Researcher: The target is a helix-turn-helix transcriptional regulator from Staphylococcus, or possibly one domain of it.

Target sequence: MEMLDKIFTLLFSDEVKGTEIARLTGISESGIYEVKRGKRNYMNYTLKTAKRLSDCFDILEKENKVNRHSSYDKALKNFYSKTTHMSRK

Starting minibinder, 88 residues: PSRHDREEEARRRRSERFFEGVEDIDRDLEEINRAFDARLPELPEARAAEVKARNYELNGRLLRAAEDGDYETAVAVVAQLRALVDSM

Predicted structure:
């Protein structure tokens, strides 16, 4: 699973609270919440920020709090119900 | 520690060194992303969709290069992201 897919899954599956993501990554809670609501583009992260989010996914996957298949499918459903940001289809 | 453990540690160190040295790339990305966000609303809907799809693809390539510790590829992809924004 690529880093971008891990980040997408973490942010849009609705299985992990934004407060928990913020605590695990050190990223501001408001910044995470704005991306989850579509007010900020999730693809516009710096490499440092992207790394923190990808590592957060890996930790939670090892703890069985996200799954690279079912959580990804849920993230796709959630994302397409809200926005057209994934217009590459 | 086993040979696999030593090899995994070497990979981890390469990745860590890459991410320790990404501040110049991240400075460029902040500028590129700001311009992208500013110009995107000015595009016709069909062109905006095309540009967003290419931006997504390039960011995926960038993150893959970073995960592999491939600085040369990462810099080349940043140049492609800049060219995309310049074309907007």

Where does the binder sit?

Modeller: On a target loop running through Met43, Asn44 and Thr46, the helix that follows with Leu47 and Lys48, and the nearby Glu2, Met3 and Leu4. All structures here are predicted, and every verdict on binding is computed from them, not measured. Each design is compared with the baseline, meaning the best one so far.

Researcher: Would the substitution R64K make the binder better?

Modeller: Probably not; it looks unchanged. Arg64, on binder helix 3, forms a salt bridge with target Glu2, which lysine only grazes. Binder Asn55 gains a hydrogen bond to target Asn41, perhaps offsetting the loss. The start remains the baseline.

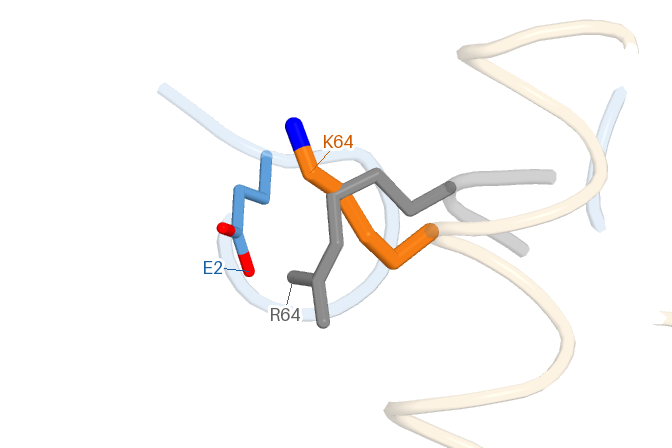
R64K beside target Glu2, with the old side chain gray, the new one orange and target residues blue. Dashes in these pictures mark polar contacts in a single prediction; only those that persist from model to model count as bonds in the text.

Researcher: Should K52Q be considered a downgrade from the baseline?

Modeller: No, it is predicted to be essentially a lateral move. Lys52, on binder helix 3, has no stable contact with the target, and glutamine merely brushes target Asn41 and Met43.

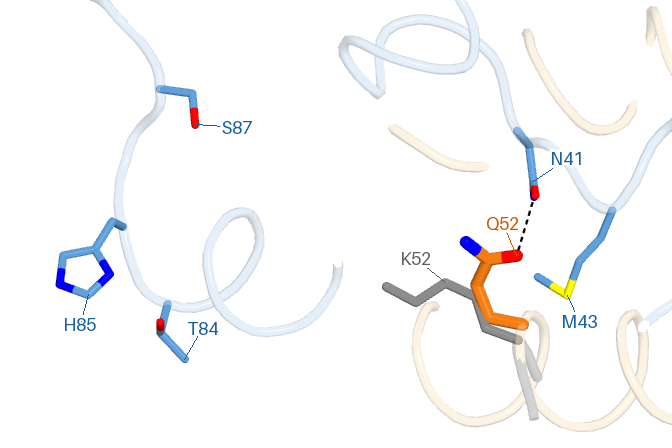
K52Q with target Asn41, Met43, Thr84, His85 and Ser87.

Researcher: With F18W, is binding tightened or loosened?

Modeller: Loosened, by the look of the prediction. Phe18, on binder helix 1, rests against target Leu47, while tryptophan finds no lasting contact. Binder Phe19 also loses target Leu47 and Lys51, and binder Val22 loses target Lys48. The larger ring probably fits poorly and unsettles its hydrophobic neighbours.

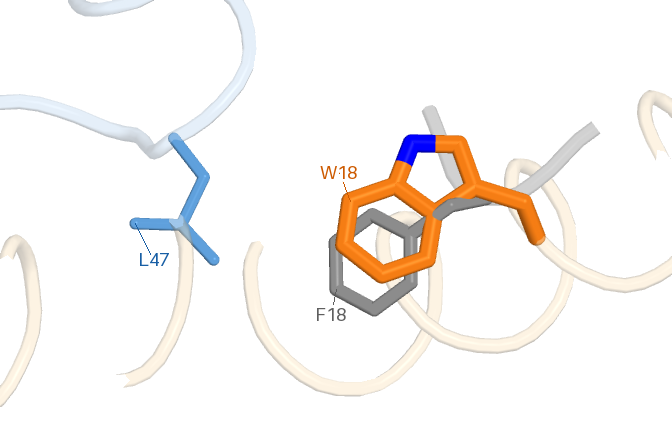
F18W with target Leu47.

Researcher: What does A49S do to affinity?

Modeller: Nothing meaningful; predicted affinity holds steady. Neither alanine nor serine at this spot on binder helix 3 engages the target consistently, so the added hydroxyl apparently has nothing to offer.

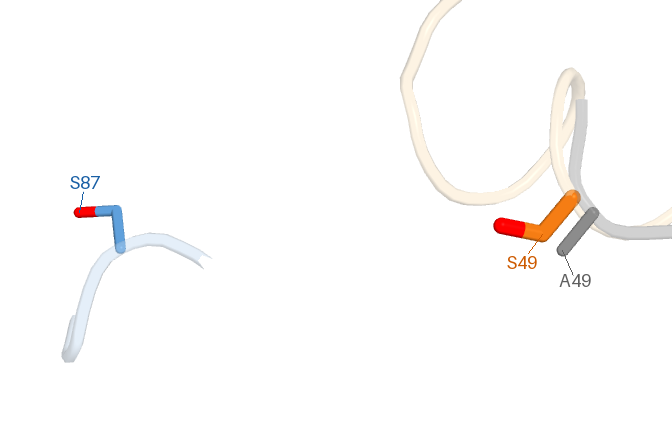
A49S with target Ser87.

Researcher: Does K52E impair binding?

Modeller: No; modelled binding is left intact. Glutamate skims target Met43 where lysine has no settled partner, and binder Glu23 stops packing against target Lys48. Positive, neutral and negative side chains fare alike at position 52, suggesting that its charge matters little in this baseline.

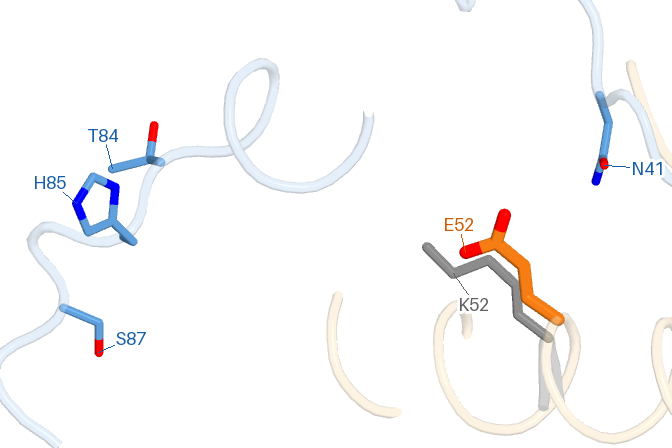
K52E with target Asn41, Thr84, His85 and Ser87.

Researcher: In which direction does N55D shift affinity?

Modeller: Neither; affinity is expected to stay the same. Asn55, on binder helix 3, lightly touches target Asn41, Met43 and Asn44. The similarly sized aspartate still grazes both asparagines, so little changes along the loop.

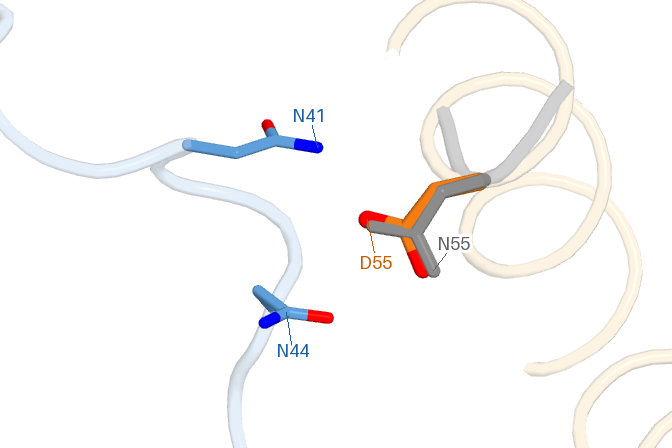
N55D with target Asn41 and Asn44, the old binder superimposed on the new pose.

Researcher: Would D26L make the binder better?

Modeller: Probably not; the prediction looks far worse. Asp26, on binder helix 2, lies against target Thr46 and Leu47 and hydrogen-bonds to the backbone of Leu47 and Lys48. These begin a helix, where exposed backbone NH groups suit a carboxylate. Leucine cannot accept such bonds, which may be why this design cannot be placed reliably on the target.

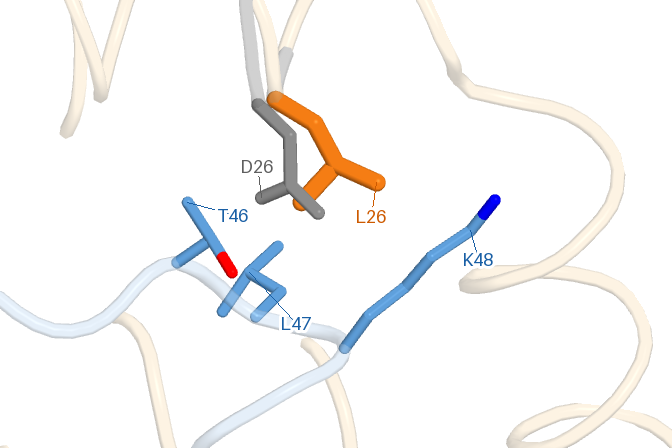
D26L with target Thr46, Leu47 and Lys48, the variant superimposed on the earlier design's pose.

Researcher: Is D26S a downgrade from the baseline?

Modeller: Yes, a large predicted downgrade, again with no dependable bound arrangement. Serine can form hydrogen bonds, but it is uncharged and probably too short to replace aspartate at the backbone of target Leu47 and Lys48. Polarity alone seems insufficient.

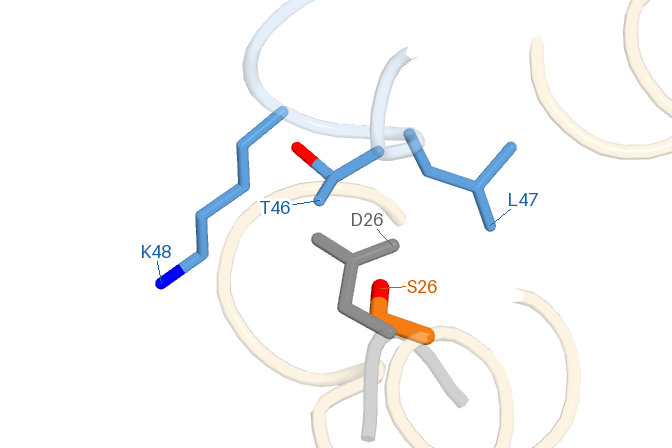
D26S with target Thr46, Leu47 and Lys48.

Researcher: Does A66E tighten or loosen binding?

Modeller: It loosens it, going by the model. Ala66, on binder helix 3, just reaches target Leu47, whereas glutamate presses against it. Binder Leu29 gains contact with Leu47 too, but binder Phe19 trades target Leu47 and Lys51 for Lys48, and binder Glu23 loses its packing against Lys48. A bulkier, charged group likely disturbs this hydrophobic patch.

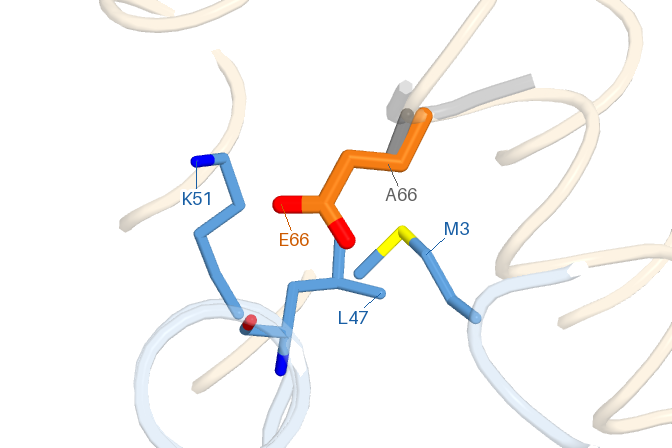
A66E with target Met3, Leu47 and Lys51.

Researcher: How does N33Q affect affinity?

Modeller: Computed affinity holds steady. Asn33, on binder helix 2, sits against target Asn44 and hydrogen-bonds to its backbone. The longer glutamine keeps the packing and bonds to the backbone of target Tyr45 instead, apparently an even exchange.

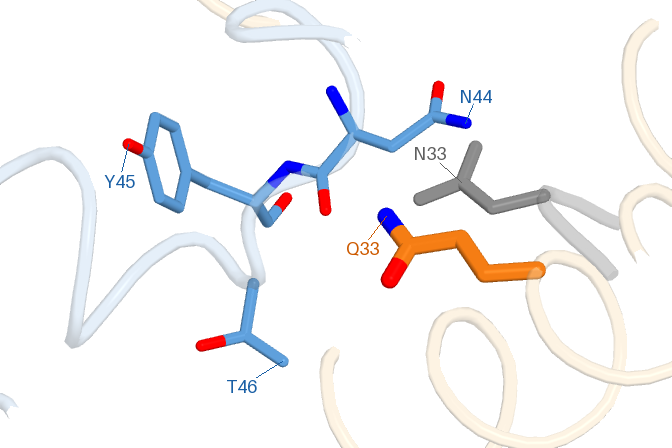
N33Q with target Asn44, Tyr45 and Thr46.

Researcher: Does Y56F impair binding?

Modeller: No; binding is predicted to remain intact. Tyr56, on binder helix 3, leans on target Met43. Phenylalanine keeps that contact and adds target Tyr42, so the ring seems to matter more than the hydroxyl.

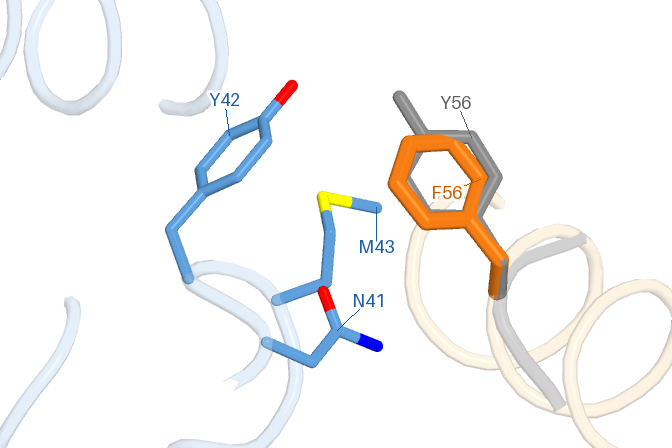
Y56F with target Asn41, Tyr42 and Met43, the old binder superimposed on the new pose.

Researcher: Predict which way D26E shifts affinity.

Modeller: Neither way; modelled affinity is about the same. Glutamate preserves the packing against target Thr46 and Leu47 and the bonds to the Leu47 and Lys48 backbone, which points to the carboxylate as the essential feature. Other contacts rearrange: binder Leu29 replaces Val22 and Ile25 against target Leu47, binder Phe19 replaces Glu23 in packing against target Lys48, and binder Tyr56 gains a hydrogen bond to target Asp5. The baseline keeps aspartate.

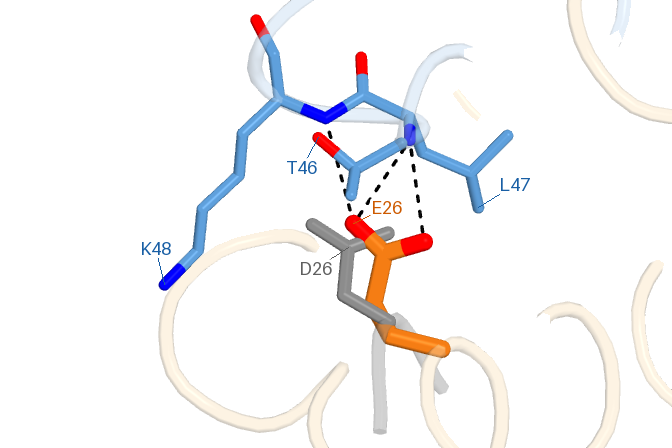
D26E with target Thr46, Leu47 and Lys48.

Researcher: Would E30F improve the binder?

Modeller: Probably not; the prediction looks unchanged. Glu30, on binder helix 2, rests against target Thr46, and phenylalanine gives that up without finding another partner. The contact appears dispensable.

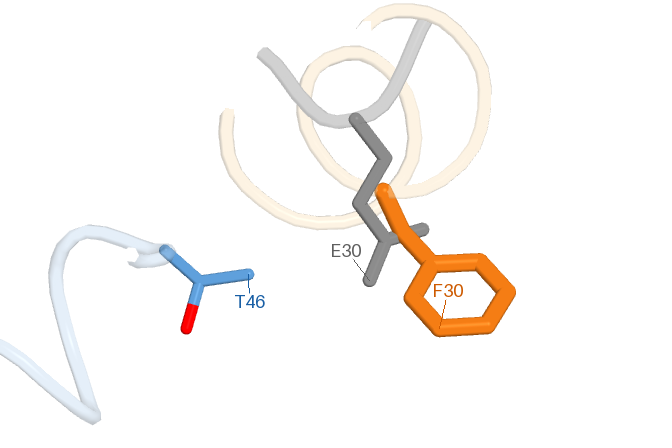
E30F with target Thr46.

Researcher: Should D26F count as a downgrade?

Modeller: Yes, a severe one in the prediction, which yields no trustworthy placement. A phenyl ring cannot reproduce aspartate's hydrogen bonds to the backbone of target Leu47 and Lys48, and extra hydrophobic surface is seemingly no substitute.

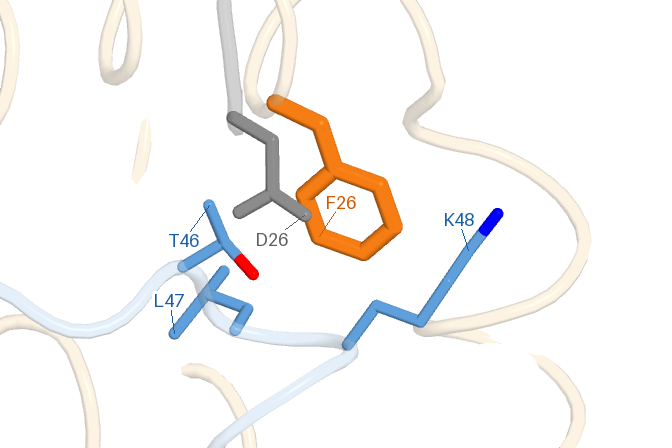
D26F with target Thr46, Leu47 and Lys48.

Researcher: With N59R, is binding tightened or loosened?

Modeller: Tightened, according to the model. Asn59, on binder helix 3, only brushes target Met43. Arginine lies along target Met43 and Asn44 and forms hydrogen bonds with Tyr45, including to its backbone. Its long side chain and polar tip plausibly engage a loop that asparagine hardly reaches. This design becomes the baseline.

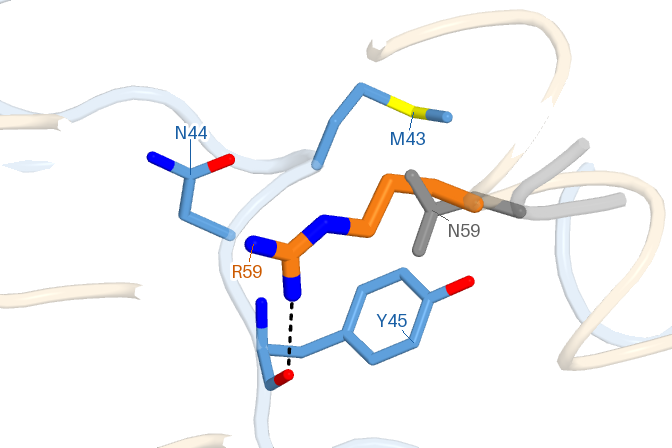
N59R with target Met43, Asn44 and Tyr45.

Researcher: What does adding G60A do to affinity?

Modeller: It raises predicted affinity. The contacts do not explain why, since glycine and alanine both only graze target Leu4 and Met43. Alanine favours helical structure more than glycine does, so it may steady binder helix 3. G60A joins N59R in the baseline.

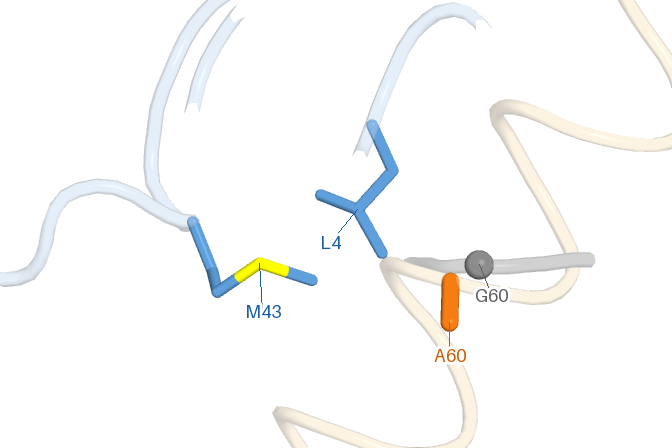
G60A with target Leu4 and Met43.

Researcher: Does F36Y impair binding?

Modeller: No, it improves predicted binding. Phe36, on binder helix 2, skims target Asn44. Tyrosine also makes light contact with target Asn41 and Lys89, while binder Leu40 settles against Lys89. The hydroxyl may suit these polar surroundings, though such faint contacts leave the reason uncertain. The baseline takes on F36Y.

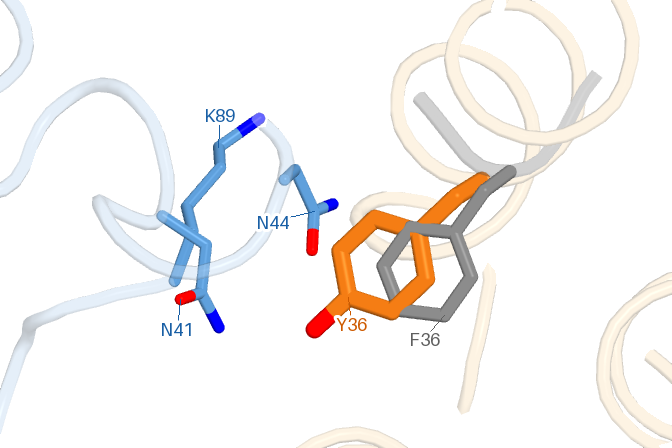
F36Y with target Asn41, Asn44 and Lys89.

Researcher: On this baseline, in which direction does D26F shift affinity?

Modeller: Downward; predicted affinity drops sharply. Binder Asp26 still nestles against target Thr46 and Leu47 and bonds to the Leu47 and Lys48 backbone, and with phenylalanine no convincing complex emerges. The gains elsewhere apparently cannot make up for the carboxylate, so aspartate stays.

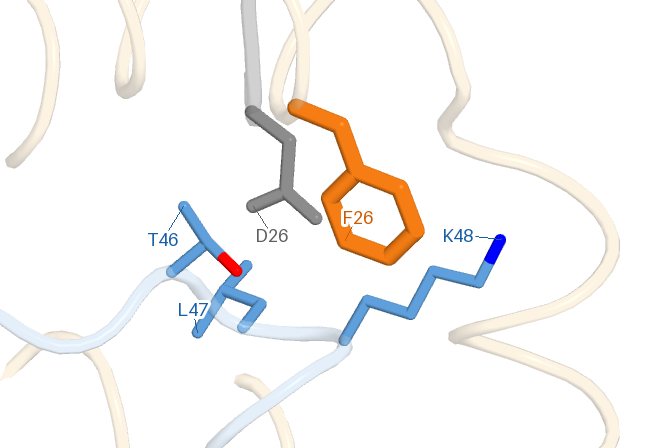
D26F with target Thr46, Leu47 and Lys48.

Researcher: Which design is best overall?

Modeller: The one combining N59R, G60A and F36Y. It is predicted to be far better than the start, and its interface is modelled with confidence.

Its sequence: PSRHDREEEARRRRSERFFEGVEDIDRDLEEINRAYDARLPELPEARAAEVKARNYELRARLLRAAEDGDYETAVAVVAQLRALVDSM

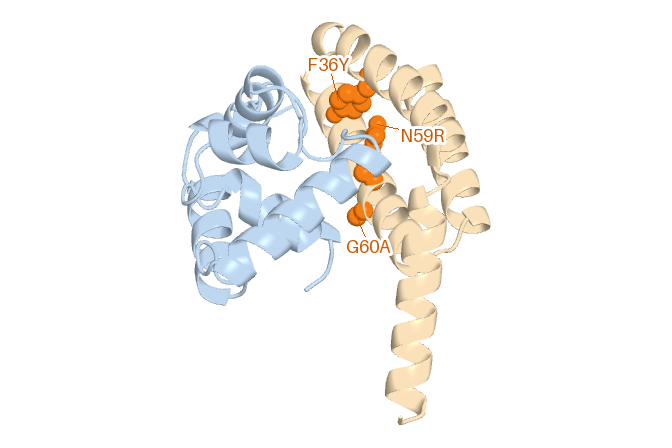
The whole final complex, with the target pale blue, the binder pale orange and the side chains from F36Y, N59R and G60A as orange spheres.

Researcher: What does this target want from a binder?

Modeller: Above all, the predictions favour a carboxylate at binder position 26, facing the backbone of target Leu47 and Lys48. Aspartate or glutamate serves, while leucine, serine and phenylalanine fare far worse. Around target Leu47 they favour a hydrophobic cluster of binder Phe18, Phe19, Val22, Ile25 and Leu62, avoiding tryptophan at 18 and glutamate at 66.

Along the target loop, they favour arginine at binder position 59, alanine over glycine at 60, and tyrosine over phenylalanine at 36. In the best design Arg59 keeps its packing against target Met43 and Asn44 but not the bonds to Tyr45, so its reach may be what counts. Either amide side chain works at binder position 33, as does tyrosine or phenylalanine at 56.

Binder Leu63 and Glu67 cover the target's N-terminal residues, and salt bridges join binder Glu23 to target Lys48 and binder Arg64 to target Glu2, although lysine does about as well at 64. The substitutions at binder positions 30, 49, 52 and 55 make little predicted difference to the starting design, but Lys52 and Asn55 both hydrogen-bond to the target in the best one, so their tolerance may not carry over.